# Mutations at the interface of a minibinder and an ASCH domain protein

The target was an ASCH domain-containing protein from Pseudomonadota, and the sequence used may represent a single domain of it. Its binding site consisted mostly of loops, with a few strand residues, and mixed aromatic side chains with arginines and acidic groups.

Target sequence: MKIKALSVVAPSGTLIARGEKTLEVRRWHPDIASDEELLIIENRHYLRQDGEEDPDGHAVALVRVKTIRPFEKADIPAACASYYEDGWLAWELTDIRPVLCDQKVVAARGIYQVELDDVLLTSGTRKQEKQGRES

Starting minibinder, 86 residues: MKLTAEEIRAIAEALRKDLDKEQKFRDPDSDGKILVIGGGDSLDVLYVAIYPSEDEEDPVREIDFHAGPADSDLYELVERAIRAIQ

Folding the sequences together gives this model.
């Protein structure tokens, strides 16, 4: 399937997948309709320039973007943000569904299209690296 | 590498104007070491790295700095990120 994607730097994608981060904060409006699914790709590196890609991305969640509104200081907890700055937009994330995919997914800047086999996306949240540590 | 408060403030002001434009600081007291810092496309992370020189493609250290309390401003975030990469 072809699906729109957004890359976020770890651990923000994990926070979205867990429902802890319900606002994404950017300075731009996403090219996505409210009835379109957005695949959240988590990678470990800040993408420093236009056209830069990171092949080591992981799919972590499917979301929808409901409302795009000015970011406000009261939004800091829901955005899992470290500070407030004027001039940013809060994207309200809805229908959040954590997913897993065994294949890496390229991370890129902005909203981009990815092509994935539907059977590779399964419901679930990534577990800690050391499974069974507490069992 | 040690930056003055005025150097840190200048970095923070530049990042506030354009987060996509990475700031590079050359330590005058080092063998060409370069601090690189950028806020990127979101508020959630501040990239910070130390390179051994302008010609080197691999950093000696790099972190994605995720800050502490919600009351931090960009100056404090930049200062803490620079301290963290030391």
């Amino acid at each position: 399937m072809k699906i729109k994607a957004l890359s976020v730097v770890a651990p923000s994608g994990t926070l979205i997948a867990r429902g802890e981060k319900t606002l994404e904060v950017r300075r731009w409006h996403p090219d996505i309709a409210s009835d379109e699914e957005l695949l959240i790709i988590e990678n470990r590196h800040y993408l420093r320039q236009d056209g830069e890609e990171d092949p080591d991305g992981h799919a972590v969640a499917l979301v929808r973007v409901k409302t795009i509104r000015p970011f406000e200081k009261a939004d800091i907890p829901a955005a899992c943000a470290s500070y407030y700055e004027d001039g940013w937009l809060a994207w309200e994330l809805t229908d959040i569904r954590p997913v897993l995919c065994d294949q890496k997914v390229v991370a890129a800047r902005g909203i981009y299209q990815v092509e994935l086999d539907d059977v590779l996306l399964t419901s679930g949240t990534r577990k800690q690296e050391k499974q069974g540590r507490e069992s | 590498m040690k930056l003055t408060a005025e150097e840190i403030r200048a970095i923070a002001e530049a990042l506030r104007k354009d987060l996509d434009k990475e700031q590079k600081f050359r330590d005058p007291d080092s063998d060409g070491k370069i601090l690189v810092i950028g806020g990127g496309d979101s508020l959630d992370v501040l990239y910070v790295a130390i390179y051994p020189s302008e010609d080197e493609e691999d950093p000696v250290r790099e972190i994605d700095f995720h800050a502490g309390p919600a009351d931090s401003d960009l100056y404090e975030l930049v200062e803490r990120a620079i301290r963290a990469i030391q």

All structures and effects described here came from computational prediction, and none was confirmed by experiment.

In the starting model, a binder loop placed Leu43 among target Val25, Phe71, Tyr83 and Trp88, and Asp41 against target Arg26 and Trp28. Binder Asp20 and Glu22 formed salt bridges with target Arg109 and Arg48, respectively. The binder's third strand met target Val9, Tyr46 and Arg48, while its second helix rested against target Tyr83. Each round tested one mutation against the reference, meaning the best design up to that point.

## The first helix and the surface facing target Tyr46

Round 1 introduced R16K into the binder's first helix, and predicted affinity increased. Binder Arg16 had lain against target Glu85 and hydrogen-bonded through its backbone to target Arg27. Lysine kept both interactions and added salt bridges to target Glu85 and Asp86, while binder Asp64 came into contact with target Tyr46. Since both side chains are positive, the gain probably reflected how well the charge was placed beside the acidic pair. R16K was carried forward.

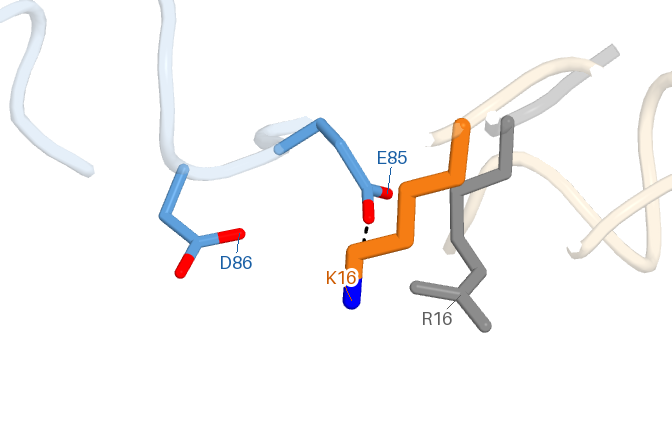
R16K beside target Glu85 and Asp86, with the old side chain in gray, the new one in orange and target residues in blue. In every panel, a dashed line is a polar contact in that particular model; the description keeps to bonds found in a majority of the models.

In round 2, D64I in the fourth strand was expected to reduce affinity. Binder Asp64 had touched target Tyr46 and hydrogen-bonded to its backbone. Isoleucine, whose side chain cannot form such a bond, contacted target Val9 instead. Binder Lys16 also lost its hydrogen bond to target Arg27 and its salt bridge to Glu85. New contacts from binder Asp18 to target Arg27 and from binder His66 to target Pro11 apparently did not compensate, and the reference kept Asp64.

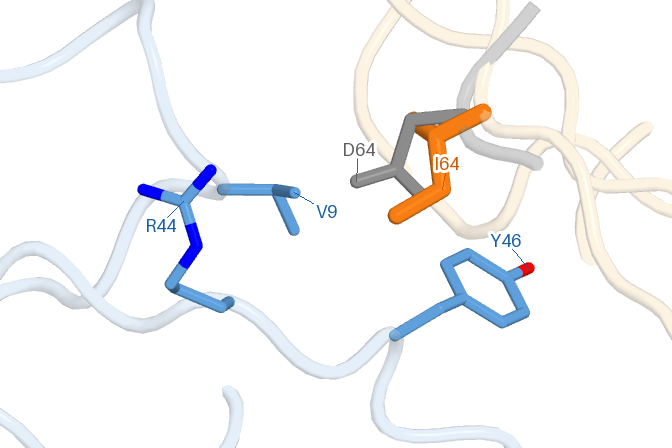
D64I with target Val9, Arg44 and Tyr46, the earlier binder superimposed on the new pose.

G39Q, a loop mutation tested in round 3, left predicted affinity essentially unchanged. Glutamine preserved the glycine's backbone hydrogen bond to target Tyr46, added a hydrogen bond to target Tyr83 and leaned against target Trp88. Elsewhere, the backbone of binder Asp41 gained a bond to target Arg26, but binder Val45 lost contact with target Tyr46. The gains and losses may have balanced, and the mutation was not adopted.

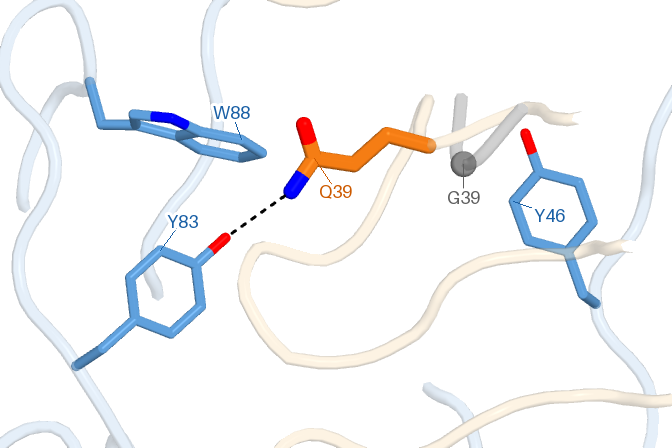
G39Q with target Tyr46, Tyr83 and Trp88.

## The rim at target Tyr83 and the loop around target His45

Predicted affinity increased in round 4 with D73S, in the loop leading into the second helix. Both aspartate and serine only grazed target Tyr83, so direct contacts did not explain the result. A small, neutral side chain may have suited the local backbone, or avoided placing a negative charge near target Glu85. The reference became R16K+D73S.

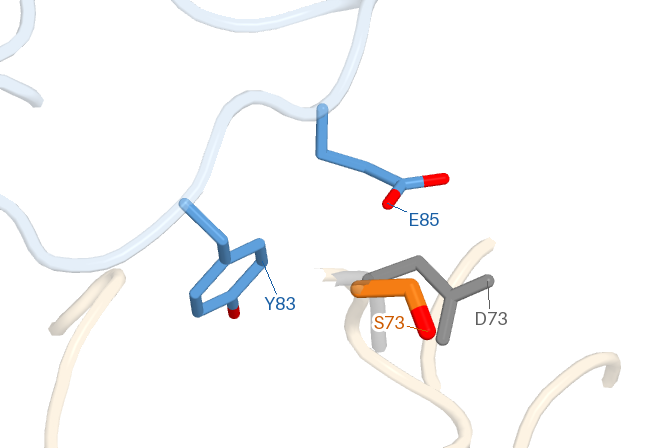
D73S with target Tyr83 and Glu85.

Round 5 placed D71V in the same loop, and predicted affinity decreased. Like the aspartate, valine made only marginal contact with target Ser82 and Tyr83. The cause may therefore have lain within the binder, since aspartate often stabilizes turns that accommodate a branched, nonpolar residue poorly. Binder Asp71 was retained.

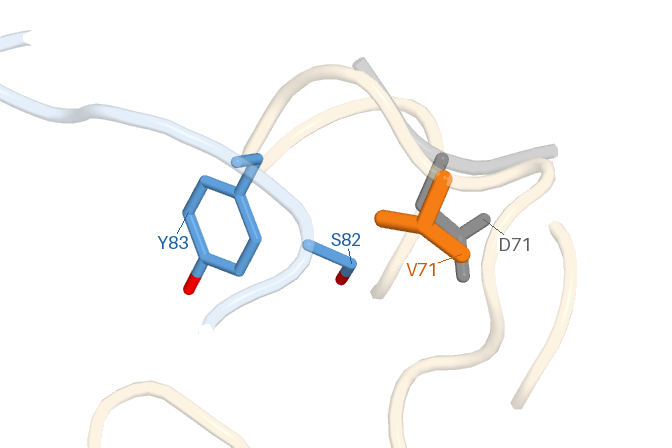
D71V with target Ser82 and Tyr83.

Round 6 returned to the fourth strand with D64W, which was expected to enhance affinity. The aspartate had rested against target His45 and Tyr46 and bonded to the Tyr46 backbone. Tryptophan gave up that bond but stayed against both residues, extended to target Arg48 and formed a hydrogen bond with His45.

The surrounding hydrogen bonds also rearranged. Target Tyr46 gained the backbones of binder Gly38, Gly39 and Tyr47 as partners and lost those of Gly40 and Asp41, while binder Tyr47 lost its hydrogen bond to target Arg48. The indole ring plausibly suited this target loop because it offered both a broad surface and a polar group, which the isoleucine of round 2 lacked. R16K+D64W+D73S became the reference.

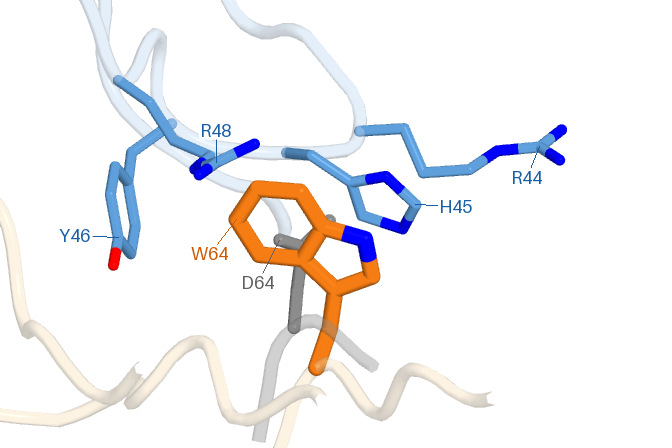
D64W with target Arg44, His45, Tyr46 and Arg48.

## Polar loop positions near target Arg109 and Tyr83

With D20Q in round 7, predicted affinity decreased sharply. Binder Asp20, in the loop after the first helix, had formed a salt bridge with target Arg109. The glutamine variant could not be placed reliably on the target, so its contacts were unknown. Loss of the charge pair was a likely cause, because a neutral amide cannot replace a carboxylate in a salt bridge. The reference was unchanged.

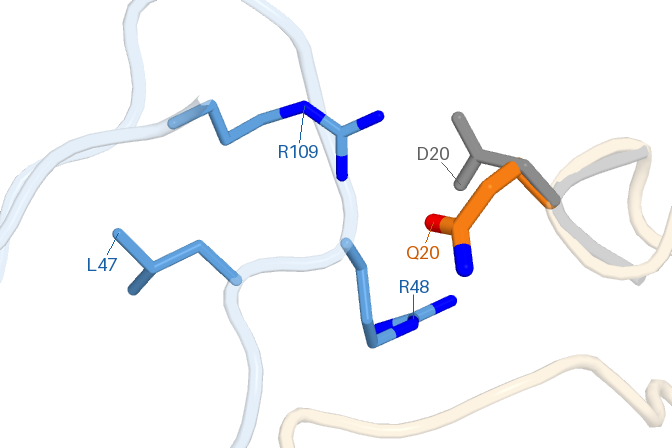
D20Q with target Leu47, Arg48 and Arg109, the variant superimposed on the earlier design's pose.

S73Q, in round 8, was expected to reduce affinity greatly. Binder Ser73 had only brushed target Tyr83, yet with glutamine there the prediction gave no dependable binding mode. Removing the original negative charge was thus evidently not enough at this position, and the small size of serine may have mattered. Serine stayed in the reference.

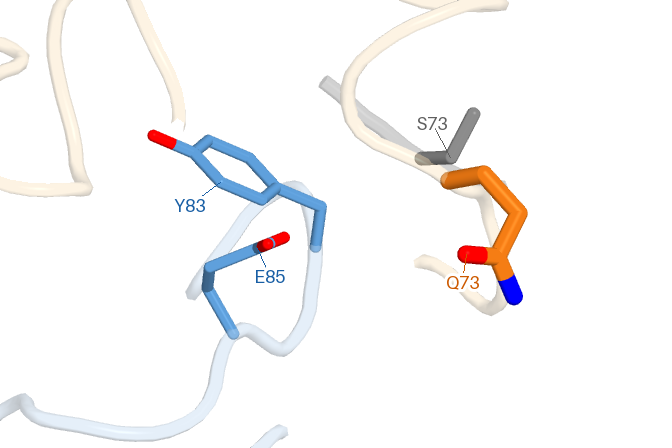
S73Q with target Tyr83 and Glu85.

## The binder's third and fourth strands

Round 9 tested Y51W in the third strand and produced a large decrease in predicted affinity. Binder Tyr51 had hydrogen-bonded to target Arg48, which tryptophan scarcely reached. The backbone bonds from binder Gly38, Gly39 and Tyr47 to target Tyr46 also disappeared, although binder Gly68 gained one to target Ser82. The bulkier ring, lacking the tyrosine hydroxyl, appeared to disturb how the sheet met the target loop. The mutation was discarded.

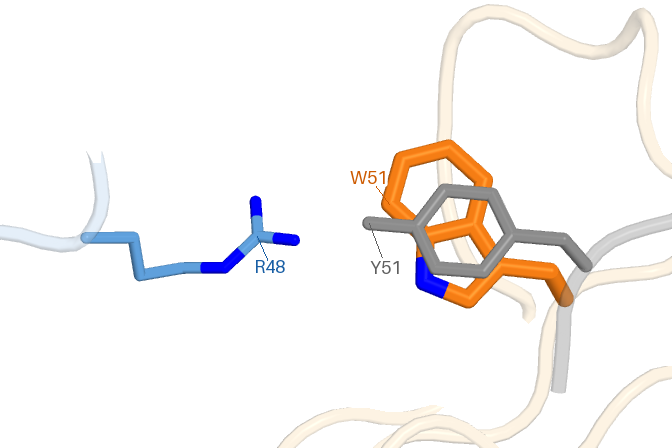
Y51W with target Arg48.

In round 10, W64S was expected to reduce affinity substantially. Serine behaved much like the original aspartate, touching target His45 and Tyr46 and bonding to the Tyr46 backbone, but it lacked the tryptophan's hydrogen bond to His45 and its reach to Arg48. Backbone bonds were also lost from binder Lys16 and Lys17 to target Arg27 and from binder Gly38 to target Tyr46. Gains elsewhere, including a salt bridge between binder Asp44 and target Lys21, did not make up the difference. This supported the inference that position 64 benefited from a large ring, and Trp64 was kept.

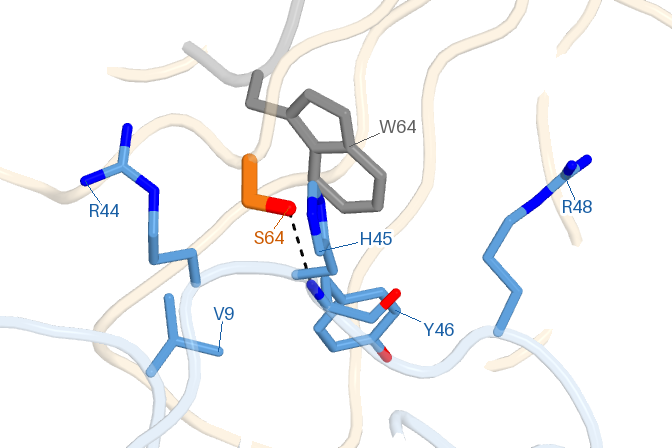
W64S with target Val9, Arg44, His45, Tyr46 and Arg48.

Predicted affinity decreased steeply with L46F in round 11. Binder Leu46, in the third strand, had made little contact with target Tyr46, and the phenylalanine variant yielded no trustworthy complex. The contacts offered no explanation. Neighboring side chains in a strand point in opposite directions, so Leu46 may have faced the binder's core, where a ring could cause crowding. Leucine was retained.

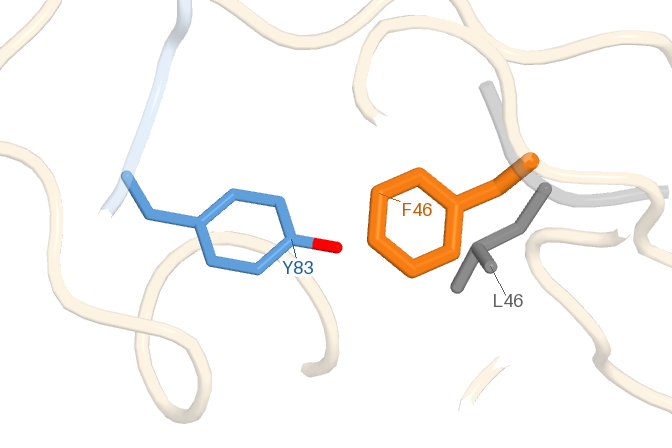
L46F with target Tyr83.

Round 12 introduced H66V into the fourth strand, and predicted affinity decreased markedly. Both side chains lay at the limit of contact with target Ala10, and the visible changes occurred elsewhere. Binder Trp64 lost its hydrogen bond to target His45, and binder Gly38 and Tyr47 lost their backbone bonds to target Tyr46. New contacts joined binder Gly40, Val45 and Gly68 to target Tyr46, Val9 and Ser82, respectively. Binder His66 may have helped to position its neighbors, and it remained in the reference.

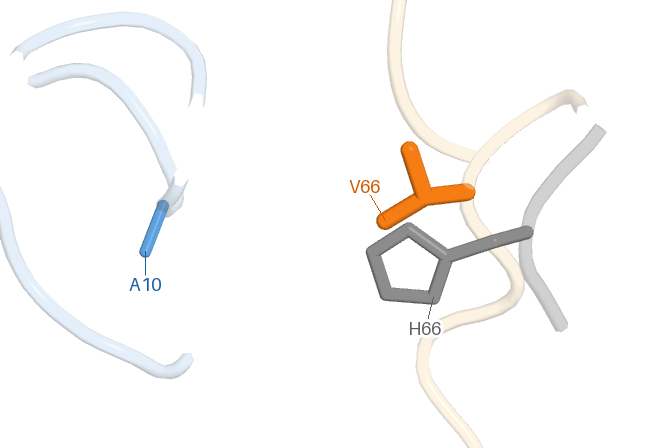
H66V with target Ala10.

## Positions around target Tyr83 and Tyr46

S73K, the mutation in round 13, was expected to reduce affinity severely. The serine had been only just in contact with target Tyr83, and no reliable arrangement of the complex emerged with lysine. A positive charge might have seemed a good match for nearby target Glu85, but serine had now outperformed acidic, neutral and basic side chains, all of them larger. Size or loop geometry therefore fitted the results better than charge. The reference kept Ser73.

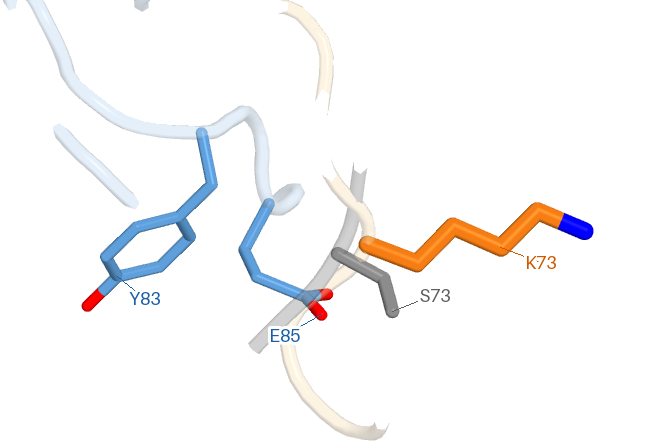
S73K with target Tyr83 and Glu85.

In round 14, D71N caused a large decrease in predicted affinity. Binder Asp71 had only skimmed target Ser82 and Tyr83, and the variant's position on the target was uncertain. Asparagine has nearly the shape of aspartate but, like the valine of round 5, carries no charge. Both results suggested a role for the carboxylate, perhaps in organizing the binder loop, although the contacts did not show one. The mutation was not kept.

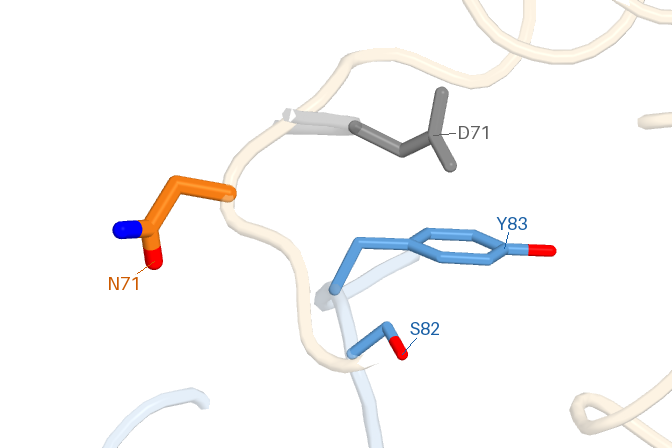
D71N with target Ser82 and Tyr83, the variant overlaid on the earlier design's pose.

Round 15 examined V45E in the third strand, which was expected to reduce affinity greatly. Binder Val45 had sat against target Tyr46, whereas the glutamate variant had no well-defined placement. Burying a charge beside an aromatic ring carries a desolvation cost, and glutamate also favors strands less than valine does. Either effect could have contributed, and valine stayed.

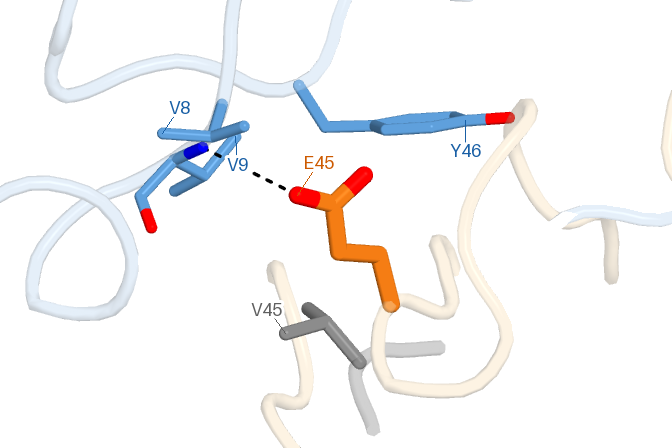
V45E with target Val8, Val9 and Tyr46.

With L74I in the second helix, round 16 showed a sharp decrease in predicted affinity. Isoleucine preserved the leucine's contact with target Tyr83 and added one with target Glu85, while binder Gly68 gained a backbone bond to target Ser82. These contacts did not account for the loss. Branching close to the backbone may have suited the helix poorly, and the reference retained Leu74.

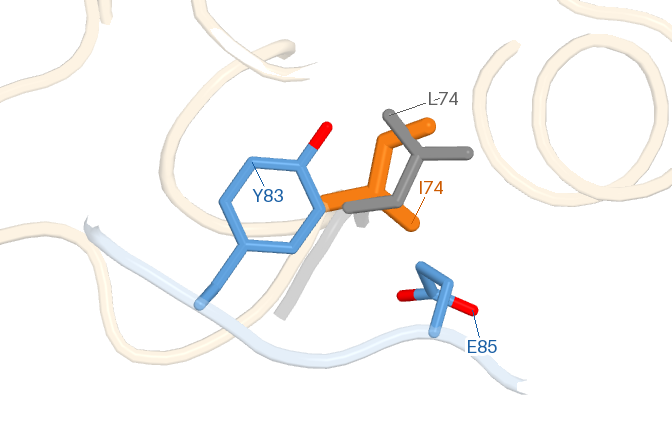
L74I with target Tyr83 and Glu85.

The loop mutation L43P, in round 17, was expected to reduce affinity by a wide margin. Binder Leu43 had nestled among target Val25, Phe71, Tyr83 and Trp88, with its backbone bonded to Tyr83. Proline lost that bond and the Phe71 contact, instead touching target Ala81 and pairing backbone to backbone with target Ser82.

The binder also shifted on the target. Its Asp20 exchanged target Arg109 for Arg27, and its Lys16 and Lys17 lost their backbone bonds to Arg27, while its Gly40 and Asp44 found new partners in target Arg27 and Lys21. Proline is short, rigid and lacks a backbone NH, so it probably both underfilled the pocket and reshaped the loop. Leu43 was kept.

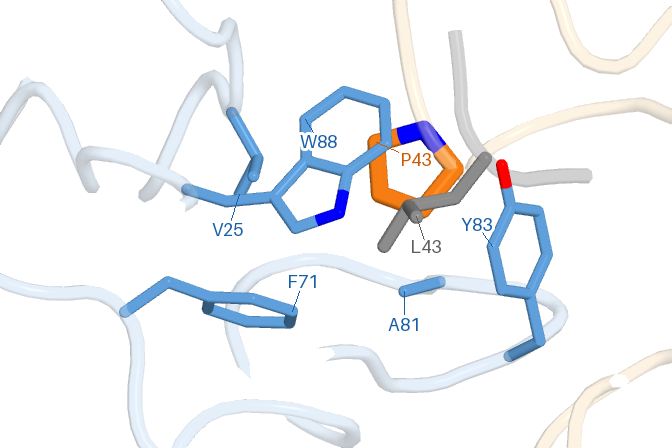
L43P with target Val25, Phe71, Ala81, Tyr83 and Trp88.

## The whole interface

The best design was R16K+D64W+D73S. Its predicted affinity was far higher than that of the starting minibinder, and its interface was modelled with confidence.

Final sequence: MKLTAEEIRAIAEALKKDLDKEQKFRDPDSDGKILVIGGGDSLDVLYVAIYPSEDEEDPVREIWFHAGPADSSLYELVERAIRAIQ

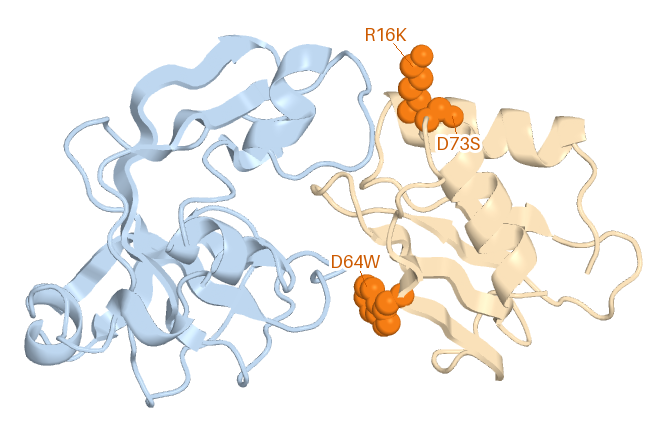
The final complex, with the target in pale blue, the binder in pale orange and the side chains that differ from the start as orange spheres.

The predictions favored a binder that covered both aromatic regions of the site. At target His45, Tyr46 and Arg48, this meant a large ring capable of hydrogen bonding at binder position 64, tyrosine at 51 and a nonpolar valine at 45, supported by backbone bonds from binder Gly38, Gly39 and Tyr47. Around target Tyr83, it meant leucine at binder positions 43 and 74, with Leu43 reaching target Val25, Phe71 and Trp88.

Complementary charges flanked these regions, with lysine preferred at binder position 16 opposite target Glu85 and aspartate at 20 opposite target Arg109. Binder Glu22 and Asp41 also paired with target arginines, and binder Leu19 and Leu77 lay against target aromatic rings, but these positions were not varied. At the margins of the binder's interface, the predictions favored a small serine at 73, aspartate at 71, leucine at 46 and histidine at 66.

They disfavored neutralizing binder Asp20 or Asp71, long side chains at 73, glutamate at 45, proline at 43 and bulkier rings at 46 or 51. Neither chemical similarity, added contacts nor a position at the edge of the interface ensured that a mutation would preserve predicted affinity.